# Side-chain preferences at a minibinder interface with a bacterial toxin

The target is a toxin from Betaproteobacteria, or possibly one domain of it.

Target sequence: MSRVRLRPQAELDILEIWTYIAEDNFAAADRWVDALNDSFALWATQPALGRPRDEVDAGLRSLAFGRYVVFYETLADGIDVIRVLHGSRDVDQAFNR

The binding site is mostly helical. At one end, the target's strand residues V4 and L6 lie near its helical residues N37, F40 and A41. The middle holds target E11, I14, L15, W18 and V33, beside the acidic D30 and D34. Target T19, A22, E23 and F26 form the other end.

Starting sequence of the 63-residue minibinder: SPRVLTKTERLIARFDIALERLKTAKGGDRERYEREIDEFFEQIQKDEPERLAEYKAELARRQ

The binder meets this surface mainly through its N-terminal loop and first helix. Each variant carries one or more binder mutations and is compared with its parent, the best design up to that point. All structures and effects on binding described here are computed, and none has been measured.

## The N-terminal loop and the binder's periphery

R3->F raises predicted affinity. In the parent, this loop arginine rests against target N37 and forms a salt bridge with target D38. Phenylalanine gives up the salt bridge but reaches target V4, F40 and A41, while staying against N37 and adding a backbone hydrogen bond to it. Binder L5 also gains contact with target I14. An aromatic ring probably suits this largely nonpolar patch better than a charged group does. The variant becomes the parent.

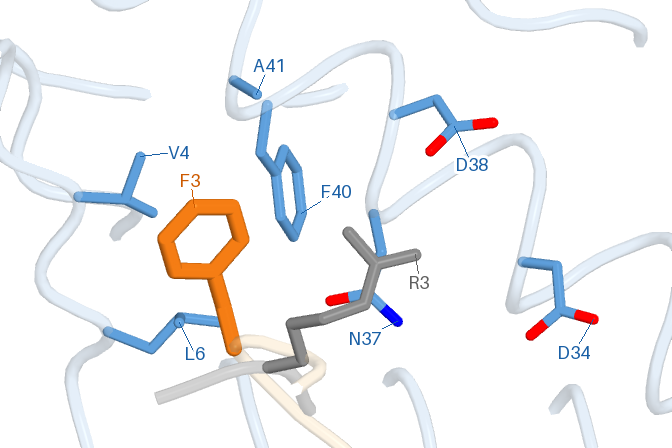
R3->F, with the old side chain in gray, the new one in orange, and target residues including V4, N37, D38, F40 and A41 in blue. Dashes in these pictures mark polar contacts in a single prediction; a bond that most other predictions lack is treated as absent in the text.

With E48->N, predicted affinity is higher, and the mutation is carried forward. Neither side chain at this loop position makes a lasting contact with the target. Binder I17 gains contact with target A22, but the contacts offer no direct explanation for the improvement.

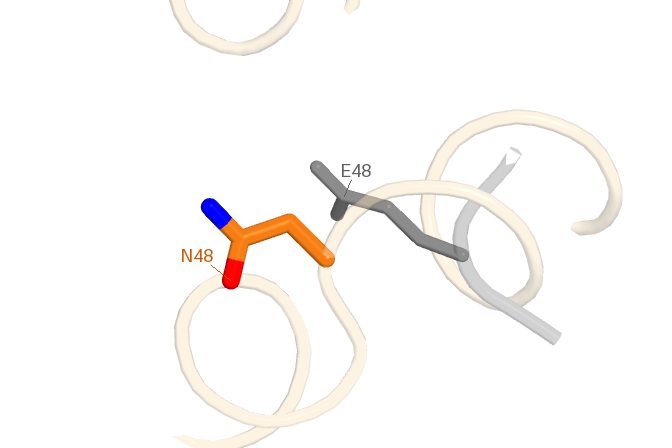
E48->N, with no target residue near enough to be shown.

## The first helix and the loop before it

R14->L lowers predicted affinity. Leucine at this first-helix position lies against target W18 and F26, as arginine does, while binder I17 trades target A22 for E23. Touching these aromatic residues is apparently only part of what arginine provides, and its length or charge may also matter.

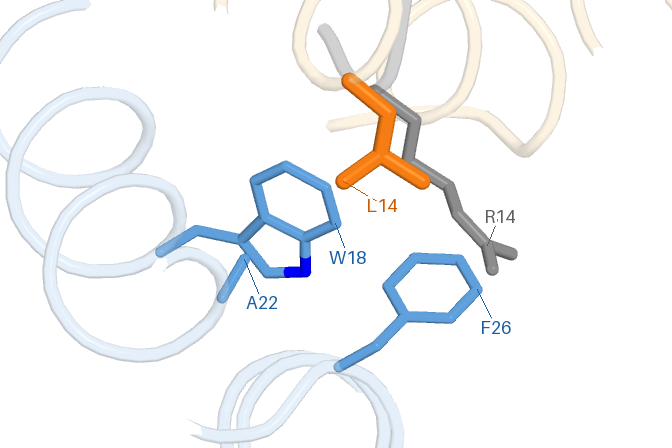
R14->L beside target W18, A22 and F26.

For F3->V, predicted affinity is much lower. Valine only grazes target N37, losing the backbone hydrogen bond and the contacts with target V4, F40 and A41. The binder's own V4 also loses target E11. The short, branched side chain seems unable to span the patch that the ring covers.

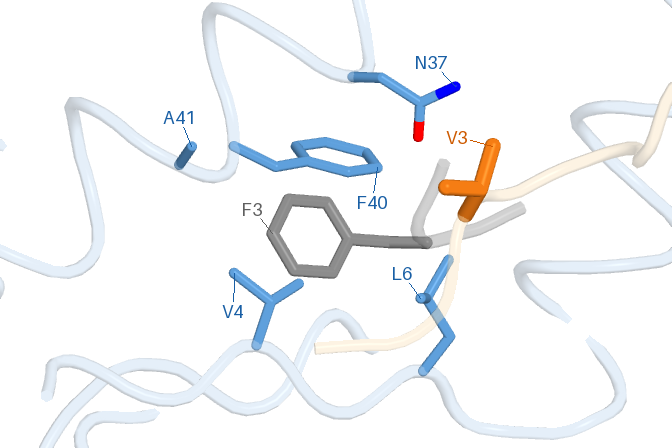
F3->V with target V4, L6, N37, F40 and A41.

R14->M gives a lower predicted affinity than the parent. Methionine preserves the contacts with target W18 and F26. Elsewhere, binder R10 gains target V33 and binder F40 gains target F26, while binder I17 loses target T19. A flexible nonpolar chain falls short just as leucine does, which suggests that arginine's charged end is useful here.

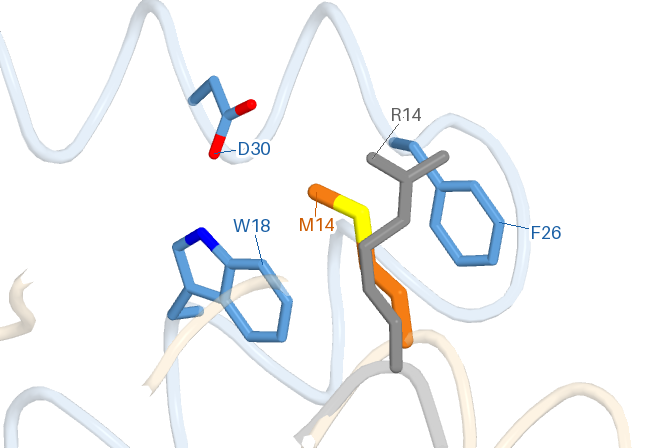
R14->M near target W18, F26 and D30.

Predicted affinity drops with A13->I. The parent's alanine, on the first helix, sits against target W18. Isoleucine extends to target L15 and T19 as well, but binder I17, one turn along, loses its own contact with T19. The added bulk may crowd a closely fitting part of the interface, so that touching more residues brings no benefit.

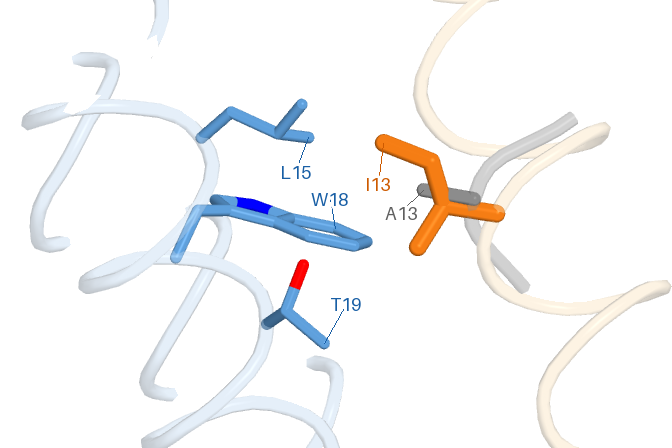
A13->I facing target L15, W18 and T19.

The F15->I variant has higher predicted affinity and becomes the parent. Position 15 belongs to the first helix, but neither residue there engages the target consistently, and binder I17 loses target A22. These contacts do not account for the gain, which might arise within the binder's own fold.

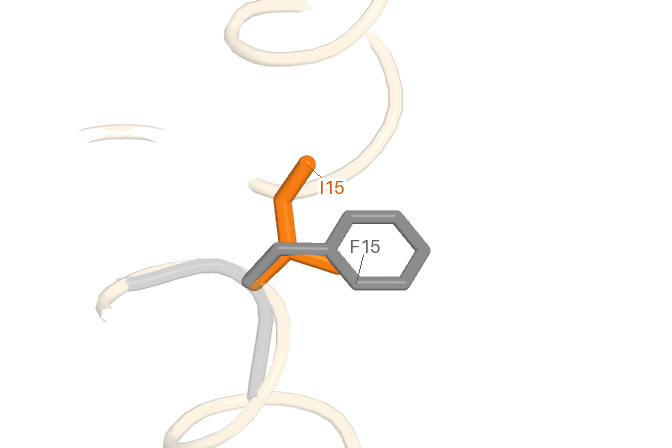
F15->I, with no target residue within drawing distance.

## The middle of the site and the surface around target F26

V4->E/R10->K makes predicted affinity much lower. In the parent's loop, V4 nestles against target L6, E11 and I14 and makes a backbone hydrogen bond to target N37. Glutamate holds none of these contacts, plausibly because its charge is ill suited to nonpolar residues and a neighbouring acid. On the first helix, lysine retains arginine's contact with target W18 and its salt bridge to D30, but not the bridge to D34. The binder shifts, and its P2 takes over target V4, N37 and F40 from binder F3. The separate cost of each mutation is unknown.

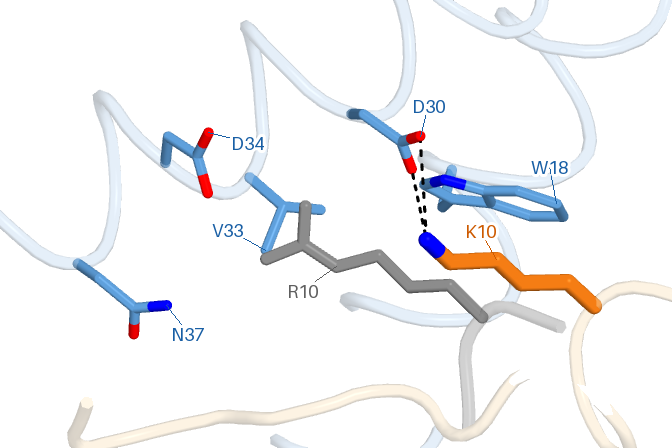
R10->K with target W18, D30, V33, D34 and N37.

With A13->V/I17->L, predicted affinity is lower. Valine keeps target W18 and adds T19, while leucine at position 17 keeps target F26 and loses T19. Binder L5 also parts from target L15, and binder R14 from target W18. The transfer of the T19 contact resembles that seen with A13->I, although either of these first-helix mutations could be responsible.

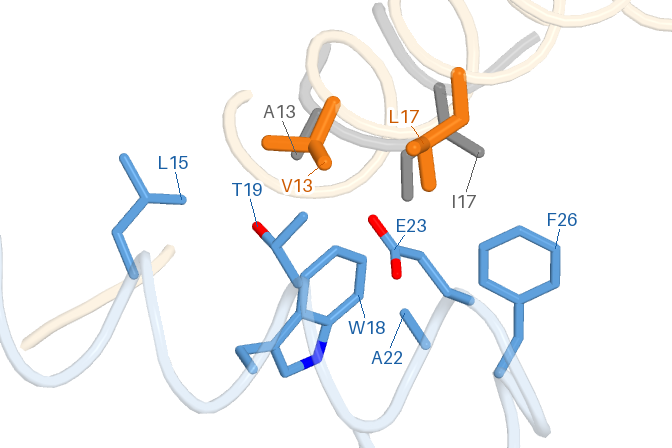
A13->V/I17->L among target residues including L15, W18, T19 and F26.

I17->N reduces predicted affinity. Isoleucine lies against target T19 and F26, whereas asparagine merely brushes F26. Binder R21 loses its hydrogen bond to the backbone of target E23, and binder P2 gains contact with target N37. A small polar amide is probably a poor substitute for a hydrocarbon surface beside the aromatic ring.

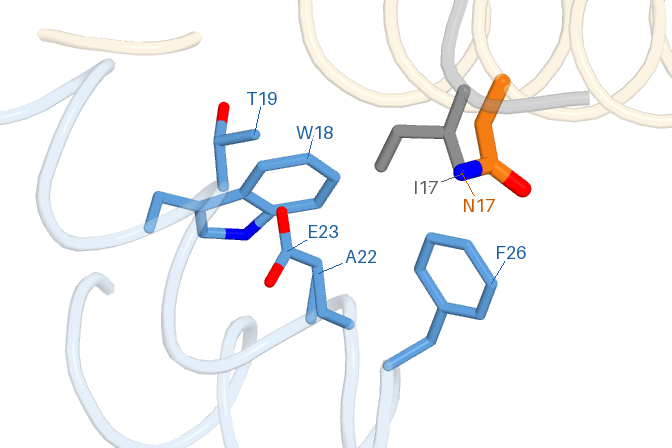
I17->N beside target W18, T19, A22, E23 and F26.

Predicted affinity is higher for A18->I/F40->A, and both mutations pass into the parent. On the first helix, isoleucine reaches target F26 where alanine has no stable contact. Binder position 40, on the second helix, has no persistent target contact before or after. Binder R10 gains target V33 and binder I17 gains target A22, while binder R14 loses target W18. Fuller nonpolar coverage of F26 is a plausible reason for the gain, but neither mutation is tested alone.

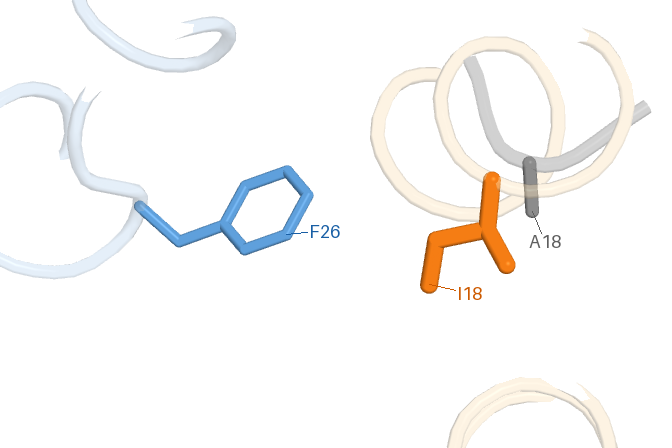
A18->I next to target F26.

## The loop and the start of the first helix

L5->I/R10->M sharply lowers predicted affinity. The parent's loop leucine sits among target I14, L15, W18 and V33, whereas isoleucine makes only a glancing contact with target E11. Methionine keeps target W18 and V33 and adds L15, but cannot form arginine's salt bridges to D30 and D34. The binder moves on the site, bringing its P2 to target L6 and its F3 to target L6 and I14. F3 loses target V4, A41 and the hydrogen bond to N37. This variant alone cannot apportion the loss between the mutations.

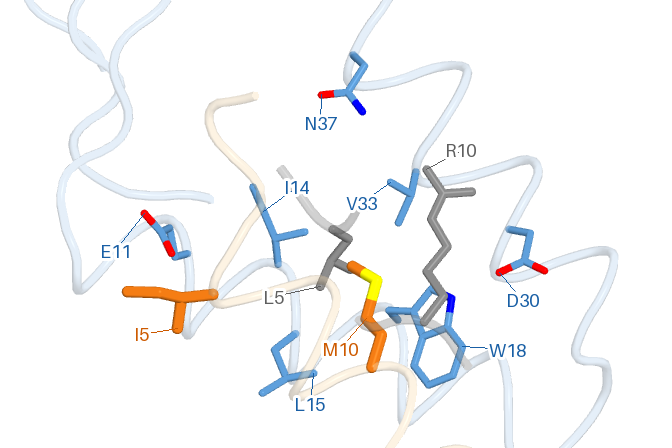
L5->I/R10->M with target residues including E11, I14, L15, W18, D30 and V33.

F3->V, made in the current parent, gives a much lower predicted affinity. As before, valine scarcely reaches target N37 and forfeits the hydrogen bond along with target V4, F40 and A41, and binder V4 loses target E11. The intervening mutations do not appear to relieve the dependence on the ring.

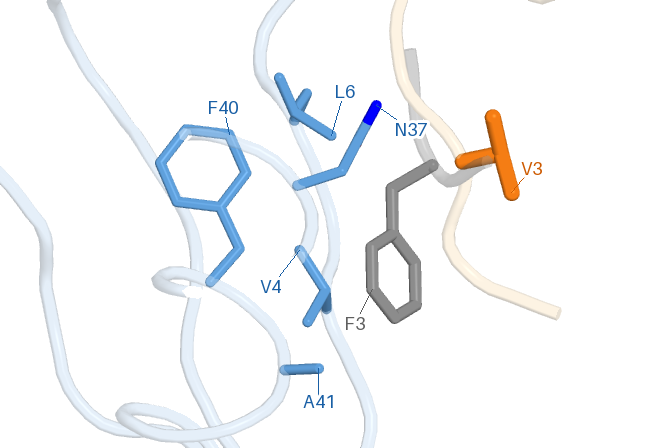
F3->V beside target V4, L6, N37, F40 and A41.

Predicted affinity falls steeply with L5->F. Phenylalanine still meets target L15, W18 and V33 but no longer I14. Binder R10 loses target W18 and its salt bridge to D30, and binder I17 exchanges target T19 for W18. The larger, rigid ring may fit the leucine's space poorly and disturb the adjoining helix.

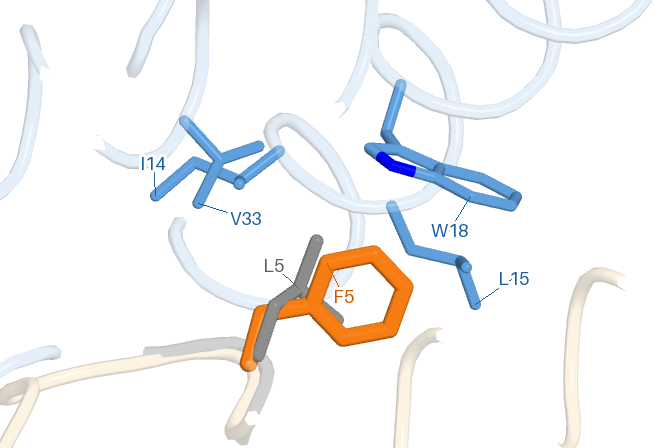
L5->F among target I14, L15, W18 and V33.

Binder V4->Y has a far lower predicted affinity than the parent. Tyrosine retains target L6 and I14, but loses E11 and the backbone hydrogen bond to N37. Binder F3 loses its own hydrogen bond to N37 and its contact with target F40, and binder I17 loses target T19. A bulky side chain here probably pushes the loop backbone away from its hydrogen-bonding position.

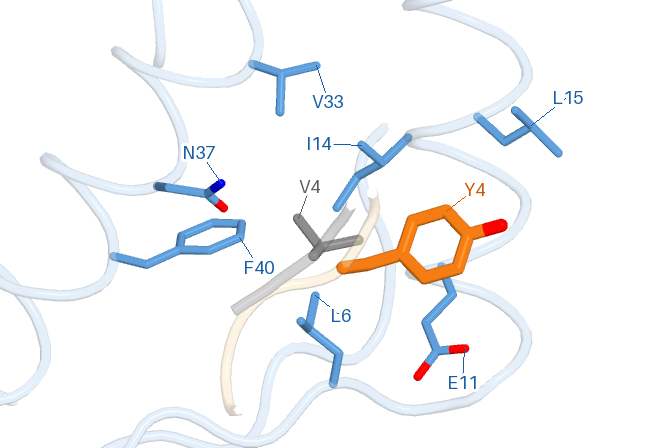
Binder V4->Y with target residues including L6, E11, I14, N37 and F40.

R10->M on its own leaves predicted affinity much lower. Methionine lies against target L15, W18 and V33, without the salt bridges to target D30 and D34. The binder again changes position: its P2 meets target V4 and L6, while its F3 gains target L6 and loses target V4, A41 and the hydrogen bond to N37. This mutation is thus enough for a large loss without L5->I. Arginine's pairing with the aspartates likely helps hold the binder in register.

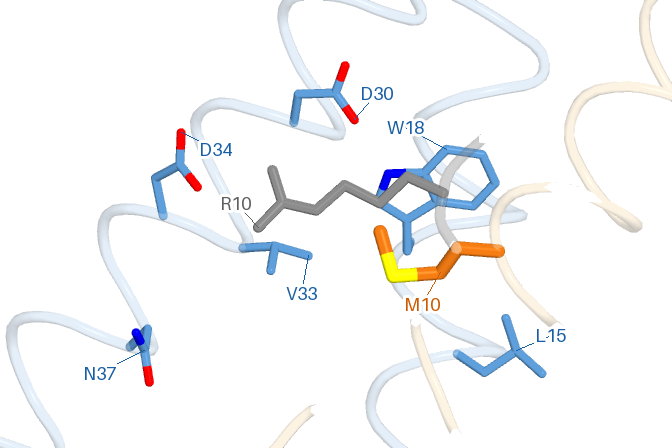
R10->M near target residues including W18, D30, V33 and D34.

## The helix face and the loop's end of the site

With A13->K, predicted affinity goes down. Lysine keeps alanine's contact with target W18 and extends to T19, which binder I17 loses. Every larger residue tried at position 13 comes with this exchange, whether charged or nonpolar, so size seems the likeliest difficulty.

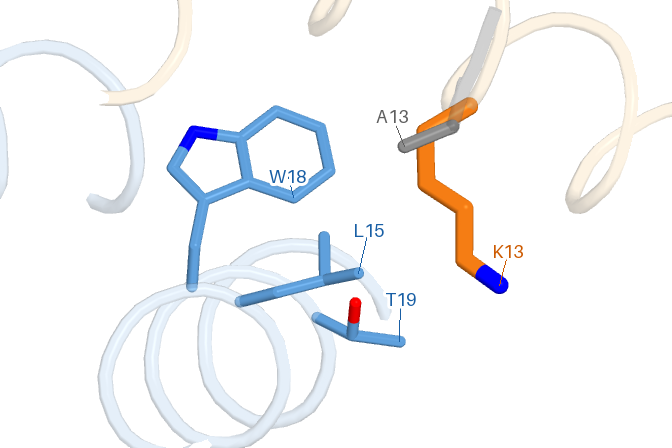
A13->K facing target L15, W18 and T19.

R14->Y results in a much lower predicted affinity. Tyrosine contacts target F26, as arginine does in this parent, but binder I17 loses F26 and gains target E23. The ring may interfere with I17. Like leucine and methionine, tyrosine also removes a positive charge near target D30, a possible shared cost even though R14 shows no salt bridge to it.

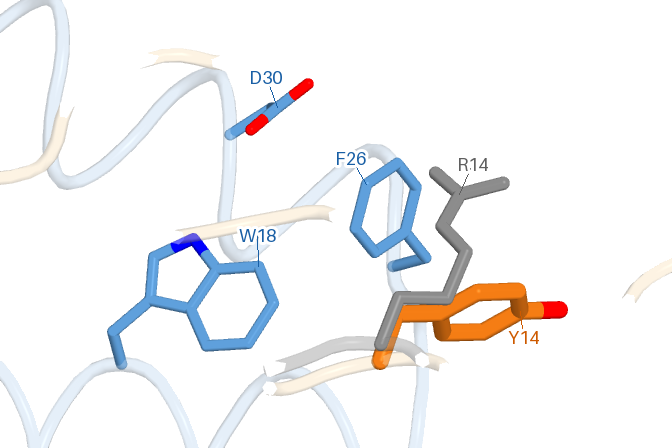
R14->Y beside target W18, F26 and D30.

F3->Y leaves predicted affinity essentially unchanged, and the parent is retained. Tyrosine reproduces the contacts with target V4, N37, F40 and A41, as well as the backbone hydrogen bond. The aromatic ring appears to be what matters, and the hydroxyl is tolerated without evident benefit.

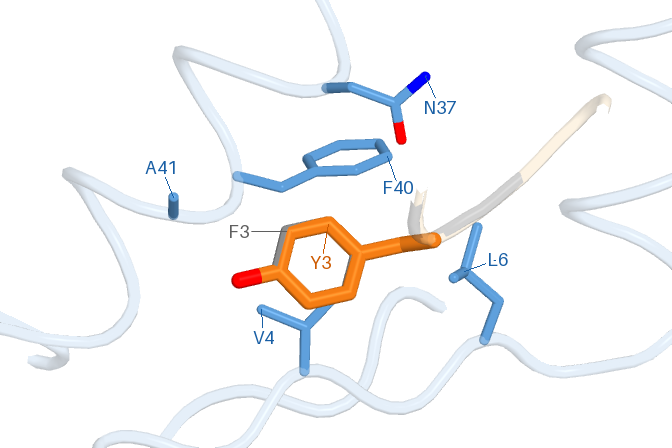
F3->Y with target V4, L6, N37, F40 and A41.

## The whole interface

The best design in the series carries R3->F/F15->I/A18->I/F40->A/E48->N. Its predicted affinity is much higher than that of the starting design, and its interface is modelled with confidence.

Final sequence: SPFVLTKTERLIARIDIILERLKTAKGGDRERYEREIDEAFEQIQKDNPERLAEYKAELARRQ

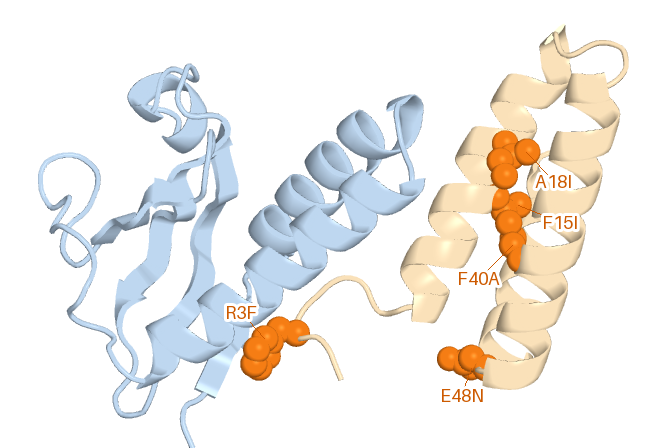
The final complex, with the target in pale blue, the binder in pale orange, and side chains that differ from the start as orange spheres.

The predictions favor a closely fitted nonpolar loop. Binder position 3 does best with an aromatic ring, phenylalanine or tyrosine, against target V4, F40 and A41. Valine at position 4 meets target L6, E11 and I14 while the loop backbone hydrogen-bonds to target N37, and leucine at position 5 fits among target I14, L15, W18 and V33. Valine or arginine at position 3 is disfavored, as are the aromatic replacements at positions 4 and 5.

On the first helix, the predictions favor arginine at position 10 to bridge to target D30 and D34, a small alanine at position 13 against target W18, and arginine at position 14 beside target F26. Isoleucine at position 17 covers target T19, A22 and F26, and binder R21 hydrogen-bonds to the backbone of target E23. Isoleucine at position 18 adds to the F26 contact, though its benefit is seen only together with alanine at binder position 40. Binder I15 and N48 are favored for reasons the contacts leave open. The changes to avoid along this helix are replacing the arginine at position 10 or 14 with an uncharged hydrophobic residue, enlarging position 13, and placing a small polar side chain at position 17.